# A minibinder for the GTPase HflX

An arginine, long and positively charged, stands near the end of a helix in the GTPase HflX from Stieleria varia. The same helix carries a glutamate and several nonpolar side chains, and loops lie nearby. The sequence used here may represent a single domain of the protein.

Target: MKVSESDVAGTRCIIAGLVSAKDKDAPQHIDEVEAMLTRLGATVVGRVVQRRGVSSAKKPGGVTKMNAPLRAATIIGAGKVDELAAMASDRQADTVIFVNPLKTSQESRLKEITGCRVLSLG

Starting binder, 77 residues: QAAAGEAFTKEEREKLPDQAEELIDAGASEDNWWRLYVLENLLMLATDESNNDPAVQRLLRRLQALVEKEKEKRKAQ

Co-folded model of the target and the binder:
Amino acid sequence: MKVSESDVAGTRCIIAGLVSAKDKDAPQHIDEVEAMLTRLGATVVGRVVQRRGVSSAKKPGGVTKMNAPLRAATIIGAGKVDELAAMASDRQADTVIFVNPLKTSQESRLKEITGCRVLSLG
Amino acid sequence: QAAAGEAFTKEEREKLPDQAEELIDAGASEDNWWRLYVLENLLMLATDESNNDPAVQRLLRRLQALVEKEKEKRKAQ
């Protein structure tokens, strides 16, 4: 839960997660996470943040959509997970800082896919 | 020398208590409760040995209590 200096100092982190499309200040909030991690000694090498954009204007009319999240297995959708994994490899990240709460199964799945240690702020 | 480039500016540090109070007043939700945790950490990091201001300490205790409350709610879900 609480991220400390001993958890992240000297690490290369990606900030990831799902934010509400209604949160107009989401970029500022992610900036705050980055500032915290930097002060704790981490190097933030990227962000993979999905807006809960089910843009809402579109009802999920009985669809099993190919782009839906893996039944909440990762919180973020499959495309964003692929993006996160690619970024982690490309930028040599060792840690993912996830802004949403994660169940143990979700944490394990993200770790498996990305090859990174996964820490949740949630 | 390089360490100074990553610190919050003095202005940013001075805004942290106000930002924390604004979030507390607005109310946390599952979508944004993680901000309470981040602001708690930033405020703790921004205080130094000379900062024993009782108002800041009361704010930190409020933030910590809310973080624990939100953690309890999420655990129950």
């Amino acid at each position: 839960m609480k991220v400390s200096e001993s958890d992240v100092a000297g690490t290369r982190c990606i900030i990831a997660g799902l934010v509400s499309a209604k949160d107009k200040d989401a970029p500022q909030h992610i900036d705050e996470v980055e500032a915290m991690l930097t002060r704790l000694g981490a190097t933030v090498v990227g962000r993979v943040v999905q807006r809960r954009g089910v843009s809402s204007a579109k009802k999920p009319g009985g669809v099993t959509k190919m782009n839906a999240p893996l039944r909440a297995a990762t919180i973020i959708g499959a495309g964003k997970v692929d993006e996160l994994a690619a970024m982690a490899s490309d930028r040599q990240a060792d840690t993912v800082i996830f802004v949403n709460p994660l169940k143990t199964s979700q944490e394990s799945r993200l770790k498996e896919i990305t090859g990174c240690r996964v820490l949740s702020l949630g | 020398q390089a360490a100074a480039g990553e610190a919050f500016t003095k202005e940013e540090r001075e805004k942290l208590p106000d930002q924390a109070e604004e979030l507390i007043d607005a109310g946390a939700s599952e979508d944004n409760w993680w901000r309470l945790y981040v602001l708690e950490n930033l405020l703790m990091l921004a205080t130094d040995e000379s900062n024993n201001d009782p108002a800041v300490q009361r704010l930190l205790r409020r933030l910590q209590a809310l973080v624990e409350k939100e953690k309890e709610k999420r655990k129950a879900q």

All structures and binding effects described here are computed, and however plausible, none has been measured. Each variant is compared with the parent, the best design up to that point. Substitutions are always in the binder.

## The N-terminal loop and the main helices

The starting design has no reliable modelled position on the target, so its residues have no contacts to assign. Changing glutamine 1 to serine leaves predicted binding about the same. The complex remains undefined, and the parent stays.

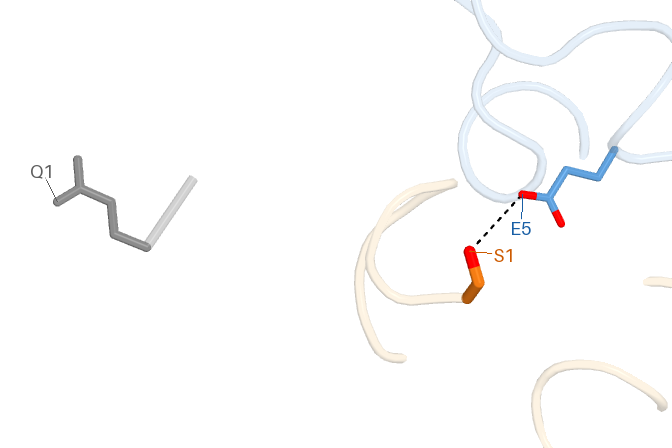
Glutamine 1 to serine near target Glu5, with the designs superimposed, the old side chain gray, the new one orange and target residues blue. Only one of the repeated predictions is pictured each time, with dashes for its possible hydrogen bonds; a bond that most other predictions lack is treated as absent in the text.

Glutamate 40 to aspartate shortens an acidic side chain in helix 2, again without known contacts. The prediction hardly moves, and no dependable placement emerges.

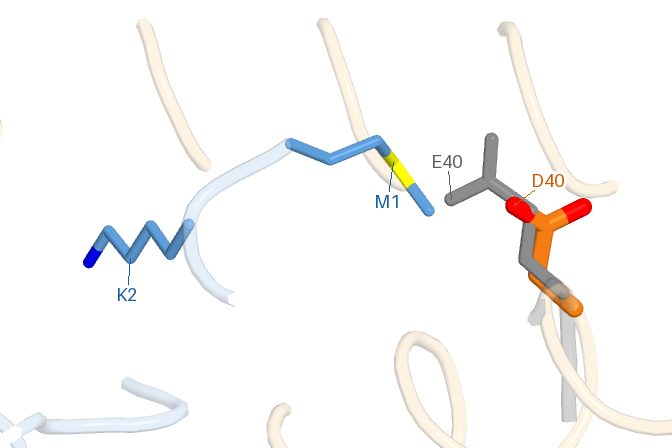
Glutamate 40 to aspartate, with target Met1 and Lys2.

Glutamate 6 to lysine reverses a charge in the N-terminal loop of the same unplaced binder. This too is neutral in the prediction, and the docking stays uncertain.

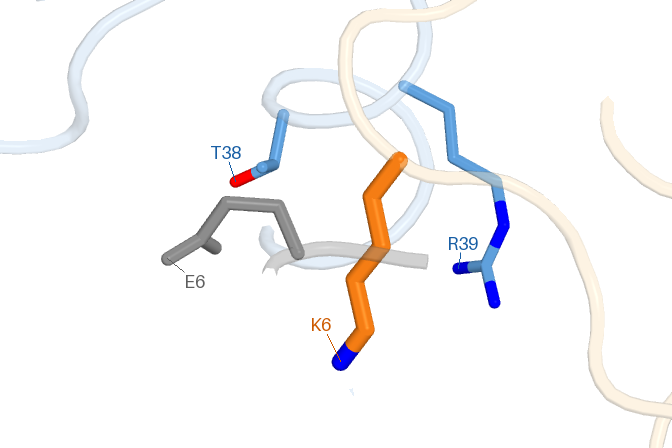
Glutamate 6 to lysine, with target Thr38 and Arg39.

Glutamine 1 to serine returns, now with glutamine 19 to serine in helix 1; neither glutamine has a defined partner. The variant is a better predicted binder and becomes the parent. A defined complex appears, with Ser1 grazing target Glu5 and Ser19 grazing target Gln28 and Glu32. Since Ser1 alone made no difference, position 19 is the likely source, perhaps because a short polar side chain fits beside the target helix.

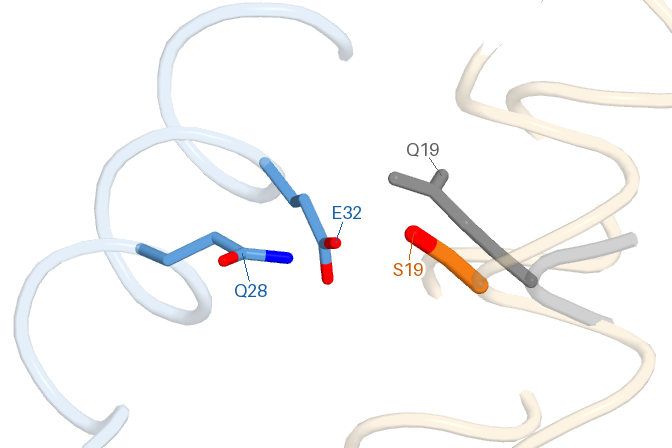
Glutamine 19 to serine, with target Gln28 and Glu32.

## Aromatic contacts and the approach to Arg39

In helix 2, tryptophan 33 to alanine is paired with leucine 39 to arginine. The tryptophan rests on target Gly122, and the leucine lightly meets target Glu32. A large predicted loss follows, and the binder no longer docks reliably. Removing a broad ring or introducing a bulky charge could each be responsible.

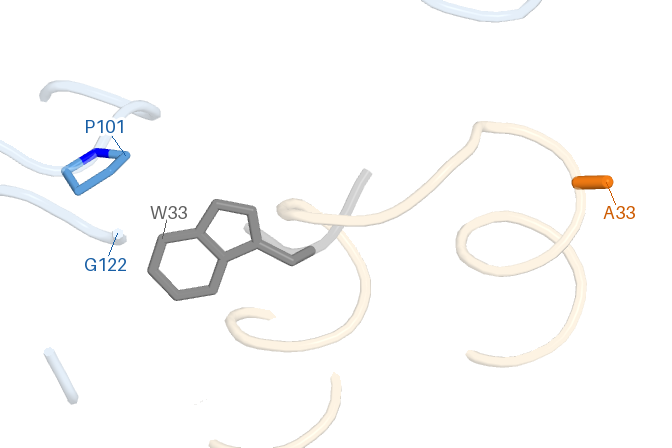
Tryptophan 33 to alanine in superimposed designs, with target Pro101 and Gly122.

Tryptophan 34 to tyrosine alters a helix 2 ring that lies against target His29, Val33 and Val99. The result is a predicted gain, and Tyr34 is carried forward. It keeps those neighbors and adds target Leu121, while binder Tyr37 also reaches Leu121 and binder Arg74 hydrogen bonds to the backbone of target Gly122. The smaller ring may let the helix settle more closely into this largely nonpolar patch.

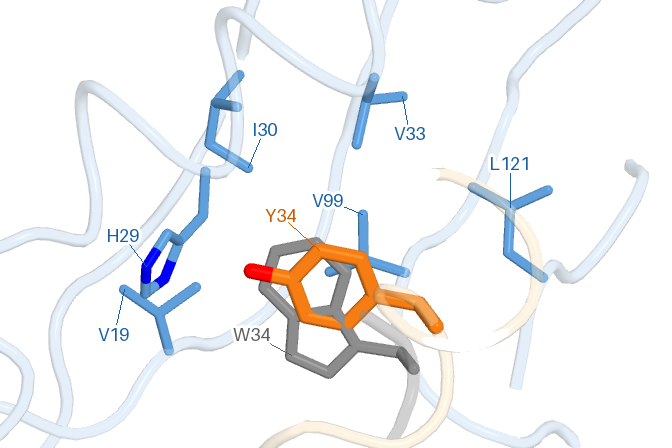
Tryptophan 34 to tyrosine, with target His29, Val33, Val99 and Leu121.

Phenylalanine 8 to tyrosine adds a hydroxyl to a loop residue that leans on target Arg39. This variant is a much poorer predicted binder, with no trustworthy placement. The position may have no room, or no partner, for the added polar group.

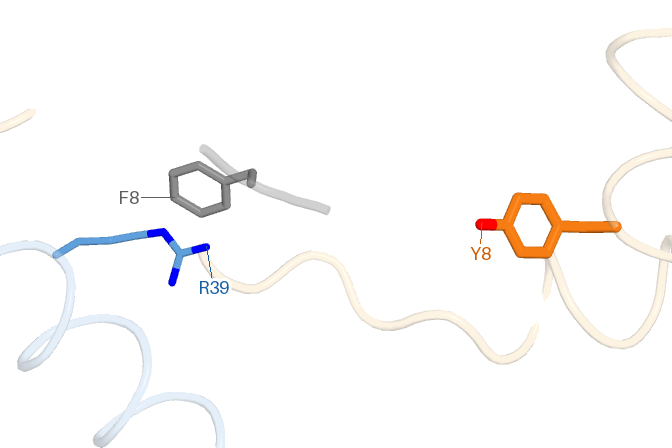
Phenylalanine 8 to tyrosine in superimposed designs, with target Arg39.

The same ring beside target Arg39 is replaced in phenylalanine 8 to leucine, together with valine 56 to isoleucine at a helix 3 position that has no persistent target contact. The predicted gain is large, and both enter the parent. Leu8 only brushes Arg39, and Ile56 remains off the interface. Binder Ser19 loses a hydrogen bond to target Gln28, Trp33 loses one to the Gly122 backbone, and Tyr37 leaves Met36. These contacts do not explain the gain; better packing within the binder might, but neither substitution can be credited alone.

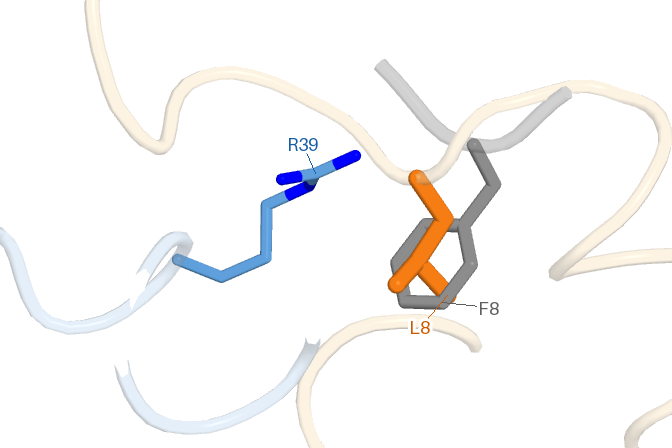
Phenylalanine 8 to leucine, with target Arg39.

Glycine 5 to leucine comes with leucine 45 to aspartate. The loop glycine just reaches target Arg39, while Leu45 in helix 2 lies against it. The pair brings a large predicted loss and an undefined complex. Aspartate might seem a natural partner for arginine, but it gives up nonpolar contact; the added bulk at position 5 could also interfere.

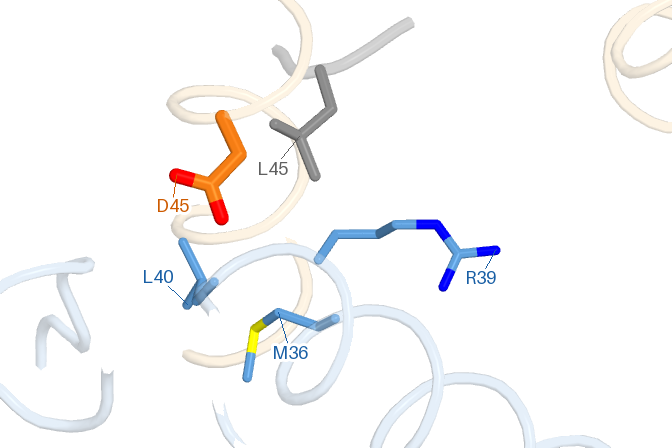
Leucine 45 to aspartate in superimposed designs, with target Met36, Arg39 and Leu40.

## The rim and center of the binding face

Alanine 2 to serine, in the loop, and glutamate 14 to glutamine, in helix 1, change residues with no lasting target contact. The variant is a far poorer predicted binder and cannot be placed with confidence. Interface contacts offer no explanation.

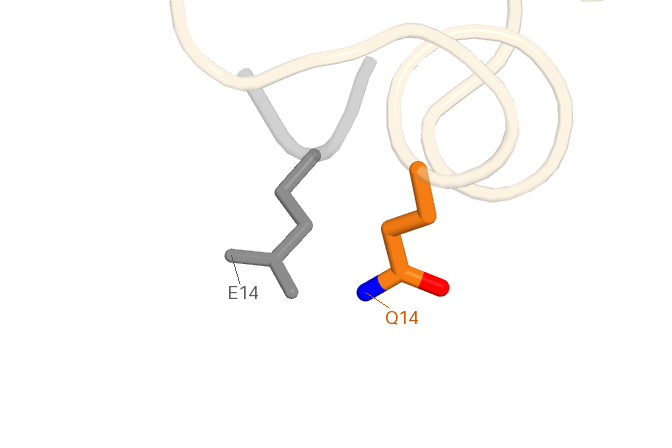
Glutamate 14 to glutamine in superimposed designs, with no target residue close enough to draw.

Tyrosine 34 to tryptophan restores the original ring where the tyrosine now contacts target Val33, Val99 and Leu121. The predicted loss is large, and the defined complex disappears. An earlier parent could dock with tryptophan, but both comparisons favor tyrosine, suggesting a limit on ring size.

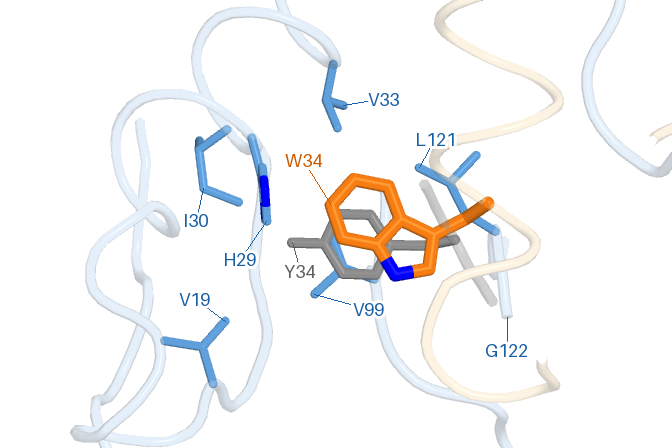
Tyrosine 34 to tryptophan, with target Val33, Val99 and Leu121.

Aspartate 31 to tryptophan enlarges a loop residue that skims target Met66 and Asn67. This is a much poorer predicted binder, without a dependable docking. The ring may crowd the target loop, or the aspartate may help stabilize the start of helix 2.

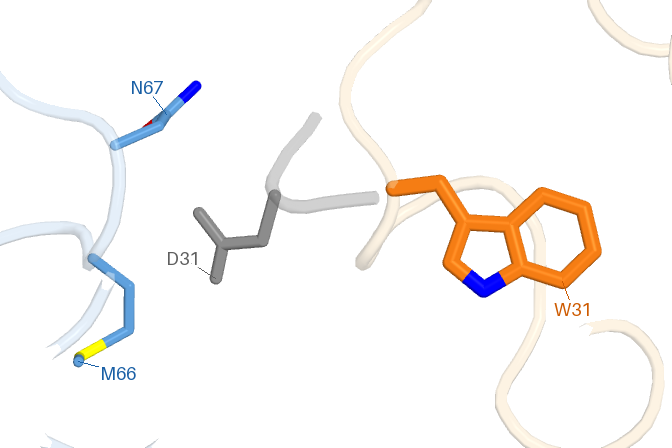
Aspartate 31 to tryptophan in superimposed designs, with target Met66 and Asn67.

Glutamate 6 to proline stiffens the loop at a residue in marginal contact with target Arg39. Predicted binding is essentially unchanged, so the parent stays. Pro6 sits against target Thr38 and Arg39 and makes a backbone hydrogen bond to the arginine, while binder Tyr37 regains target Met36. Added contacts need not improve a design.

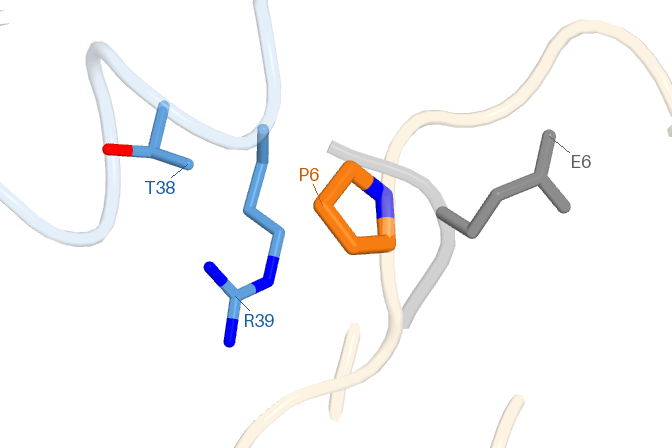
Glutamate 6 to proline, with target Thr38 and Arg39.

## Along the target helix

Valine 38 to alanine accompanies leucine 45 to aspartate. In the parent, Val38 nestles among target Glu32, Val33 and Met36, and Leu45 meets Arg39. A large predicted loss results. The binder shifts, leaving Ala38 without a steady partner and Asp45 grazing target Arg52 and Met66. Binder Ala7 loses its backbone hydrogen bond to Arg39, Glu12 loses its salt bridge to that arginine, and Leu42 leaves target Met36. Stripping nonpolar surface from helix 2 probably unseats it.

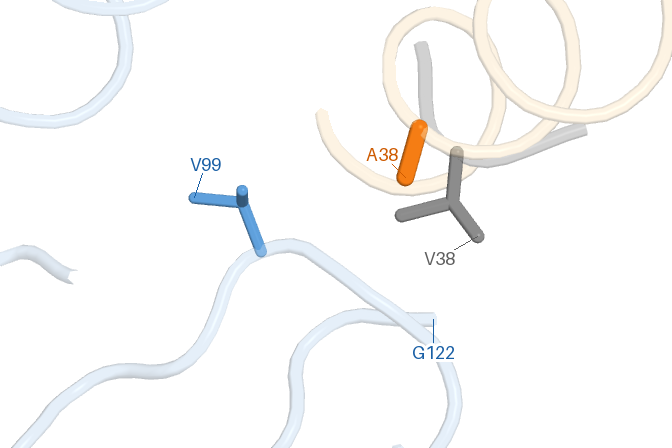
Valine 38 to alanine in superimposed designs, with target Val99 and Gly122.

Leucine 45 to methionine changes that same neighbor of target Arg39 on its own. The variant is an equivalent predicted binder and is not retained. Met45 preserves the contact, and binder Tyr37 picks up target Met36. Either nonpolar side chain seems able to lie along the arginine.

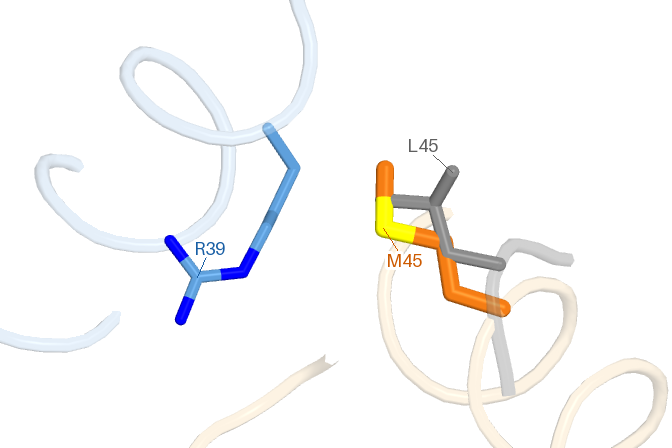
Leucine 45 to methionine, with target Arg39.

Tyrosine 34 to valine is combined with leucine 42 to isoleucine. The tyrosine covers target Val33, Val99 and Leu121, and the leucine covers Glu32, Ala35 and Met36. Together they give a large predicted loss. The binder docks differently, with Val34 on target Val33 and Met36 and Ile42 on Pro101. Both replacements branch close to the backbone, so nonpolar character without the matching shape appears insufficient.

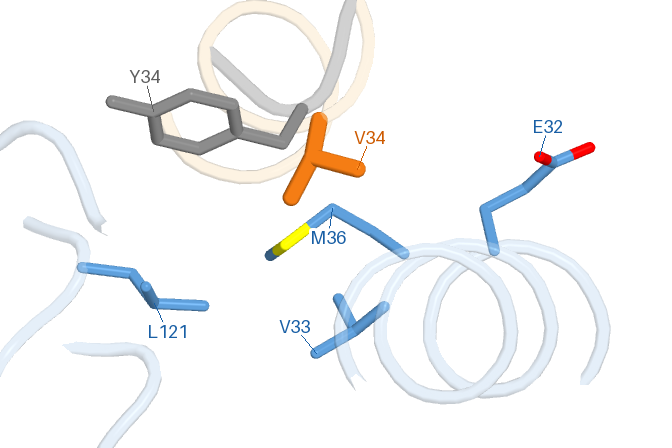
Tyrosine 34 to valine in superimposed designs, with target Glu32, Val33, Met36 and Leu121.

Serine 19 to tyrosine joins leucine 45 to aspartate, changing a hydrogen bond partner of target Glu32 and a neighbor of Arg39. The variant is a far poorer predicted binder. Tyr19 keeps the hydrogen bond, and binder Tyr34 and Tyr37 gain target Ile30 and Leu121, respectively. However, Asp45 scarcely reaches Arg39, and binder Ala7 and Glu12 both lose their bonds to it. Recurring losses make Asp45 suspect, although it is never tested alone.

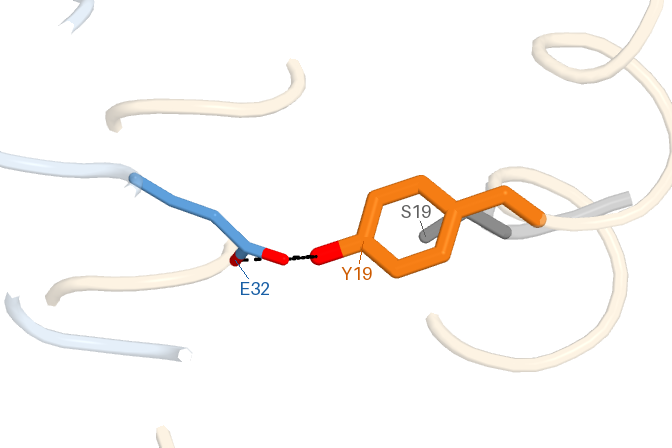
Serine 19 to tyrosine in superimposed designs, with target Glu32.

Alanine 4 to histidine is made with arginine 35 to tyrosine. The loop alanine brushes target Thr38; the helix 2 arginine lies on target His29 and forms a salt bridge with Glu32. The predicted loss is large, and no reliable complex remains. Losing the charge pair is a plausible cause, though the histidine may contribute.

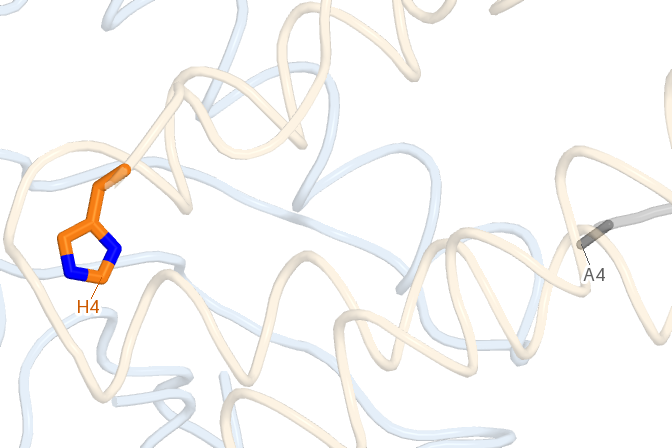
Alanine 4 to histidine in superimposed designs, with no target residue close enough to draw.

Serine 19 to aspartate and tyrosine 37 to phenylalanine replace residues that, respectively, hydrogen bond to target Glu32 and rest on target Met1 and Lys2. The outcome is a predicted loss. In a shifted complex, Phe37 contacts target Met1, Val3, Met36, Leu37, Leu40 and Leu121, but Asp19 has no steady partner. Binder Arg35 loses its salt bridge, and Val38 leaves target Met36. Repulsion between Asp19 and Glu32 may contribute, as may the repositioned ring.

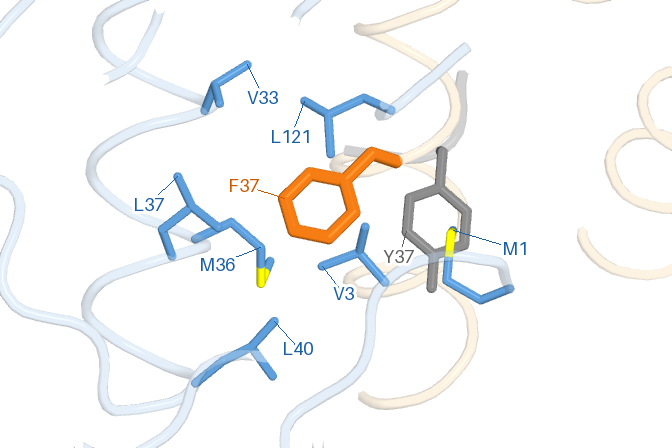
Tyrosine 37 to phenylalanine, with target Met1, Val3, Met36, Leu37, Leu40 and Leu121.

## What the target asks of a binder

The best design carries Ser1, Leu8, Ser19, Tyr34 and Ile56. It is a far better predicted binder than the start, with a confidently modelled interface.

Final binder: SAAAGEALTKEEREKLPDSAEELIDAGASEDNWYRLYVLENLLMLATDESNNDPAIQRLLRRLQALVEKEKEKRKAQ

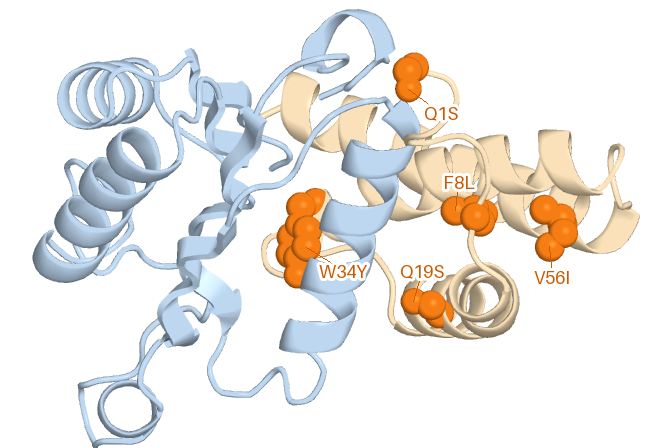
The final complex, with the target pale blue, the binder pale orange and side chains that differ from the start as orange spheres.

The predictions favor a helix with a well-fitted nonpolar face. Binder Tyr34 covers target Val33, Val99 and Leu121, and its preference over tryptophan is the clearest single result. Binder Val38 and Leu42 flank target Met36, Trp33 lies on Pro101 and Gly122, and Tyr37 meets Met1 and Lys2, though these positions are tested only in pairs.

Polar partners surround that face. Target Glu32 takes a hydrogen bond from the binder's small Ser19 and a salt bridge from its Arg35. Target Arg39 is held by binder Glu12 and the Ala7 backbone, with leucine or methionine alongside at position 45 and leucine nearby at position 8.

The predictions argue against tyrosine at binder position 8 and tryptophan at 31 or 34. Less directly, they disfavor aspartate at 19 or 45, and shrinking or reshaping the nonpolar side chains of helix 2.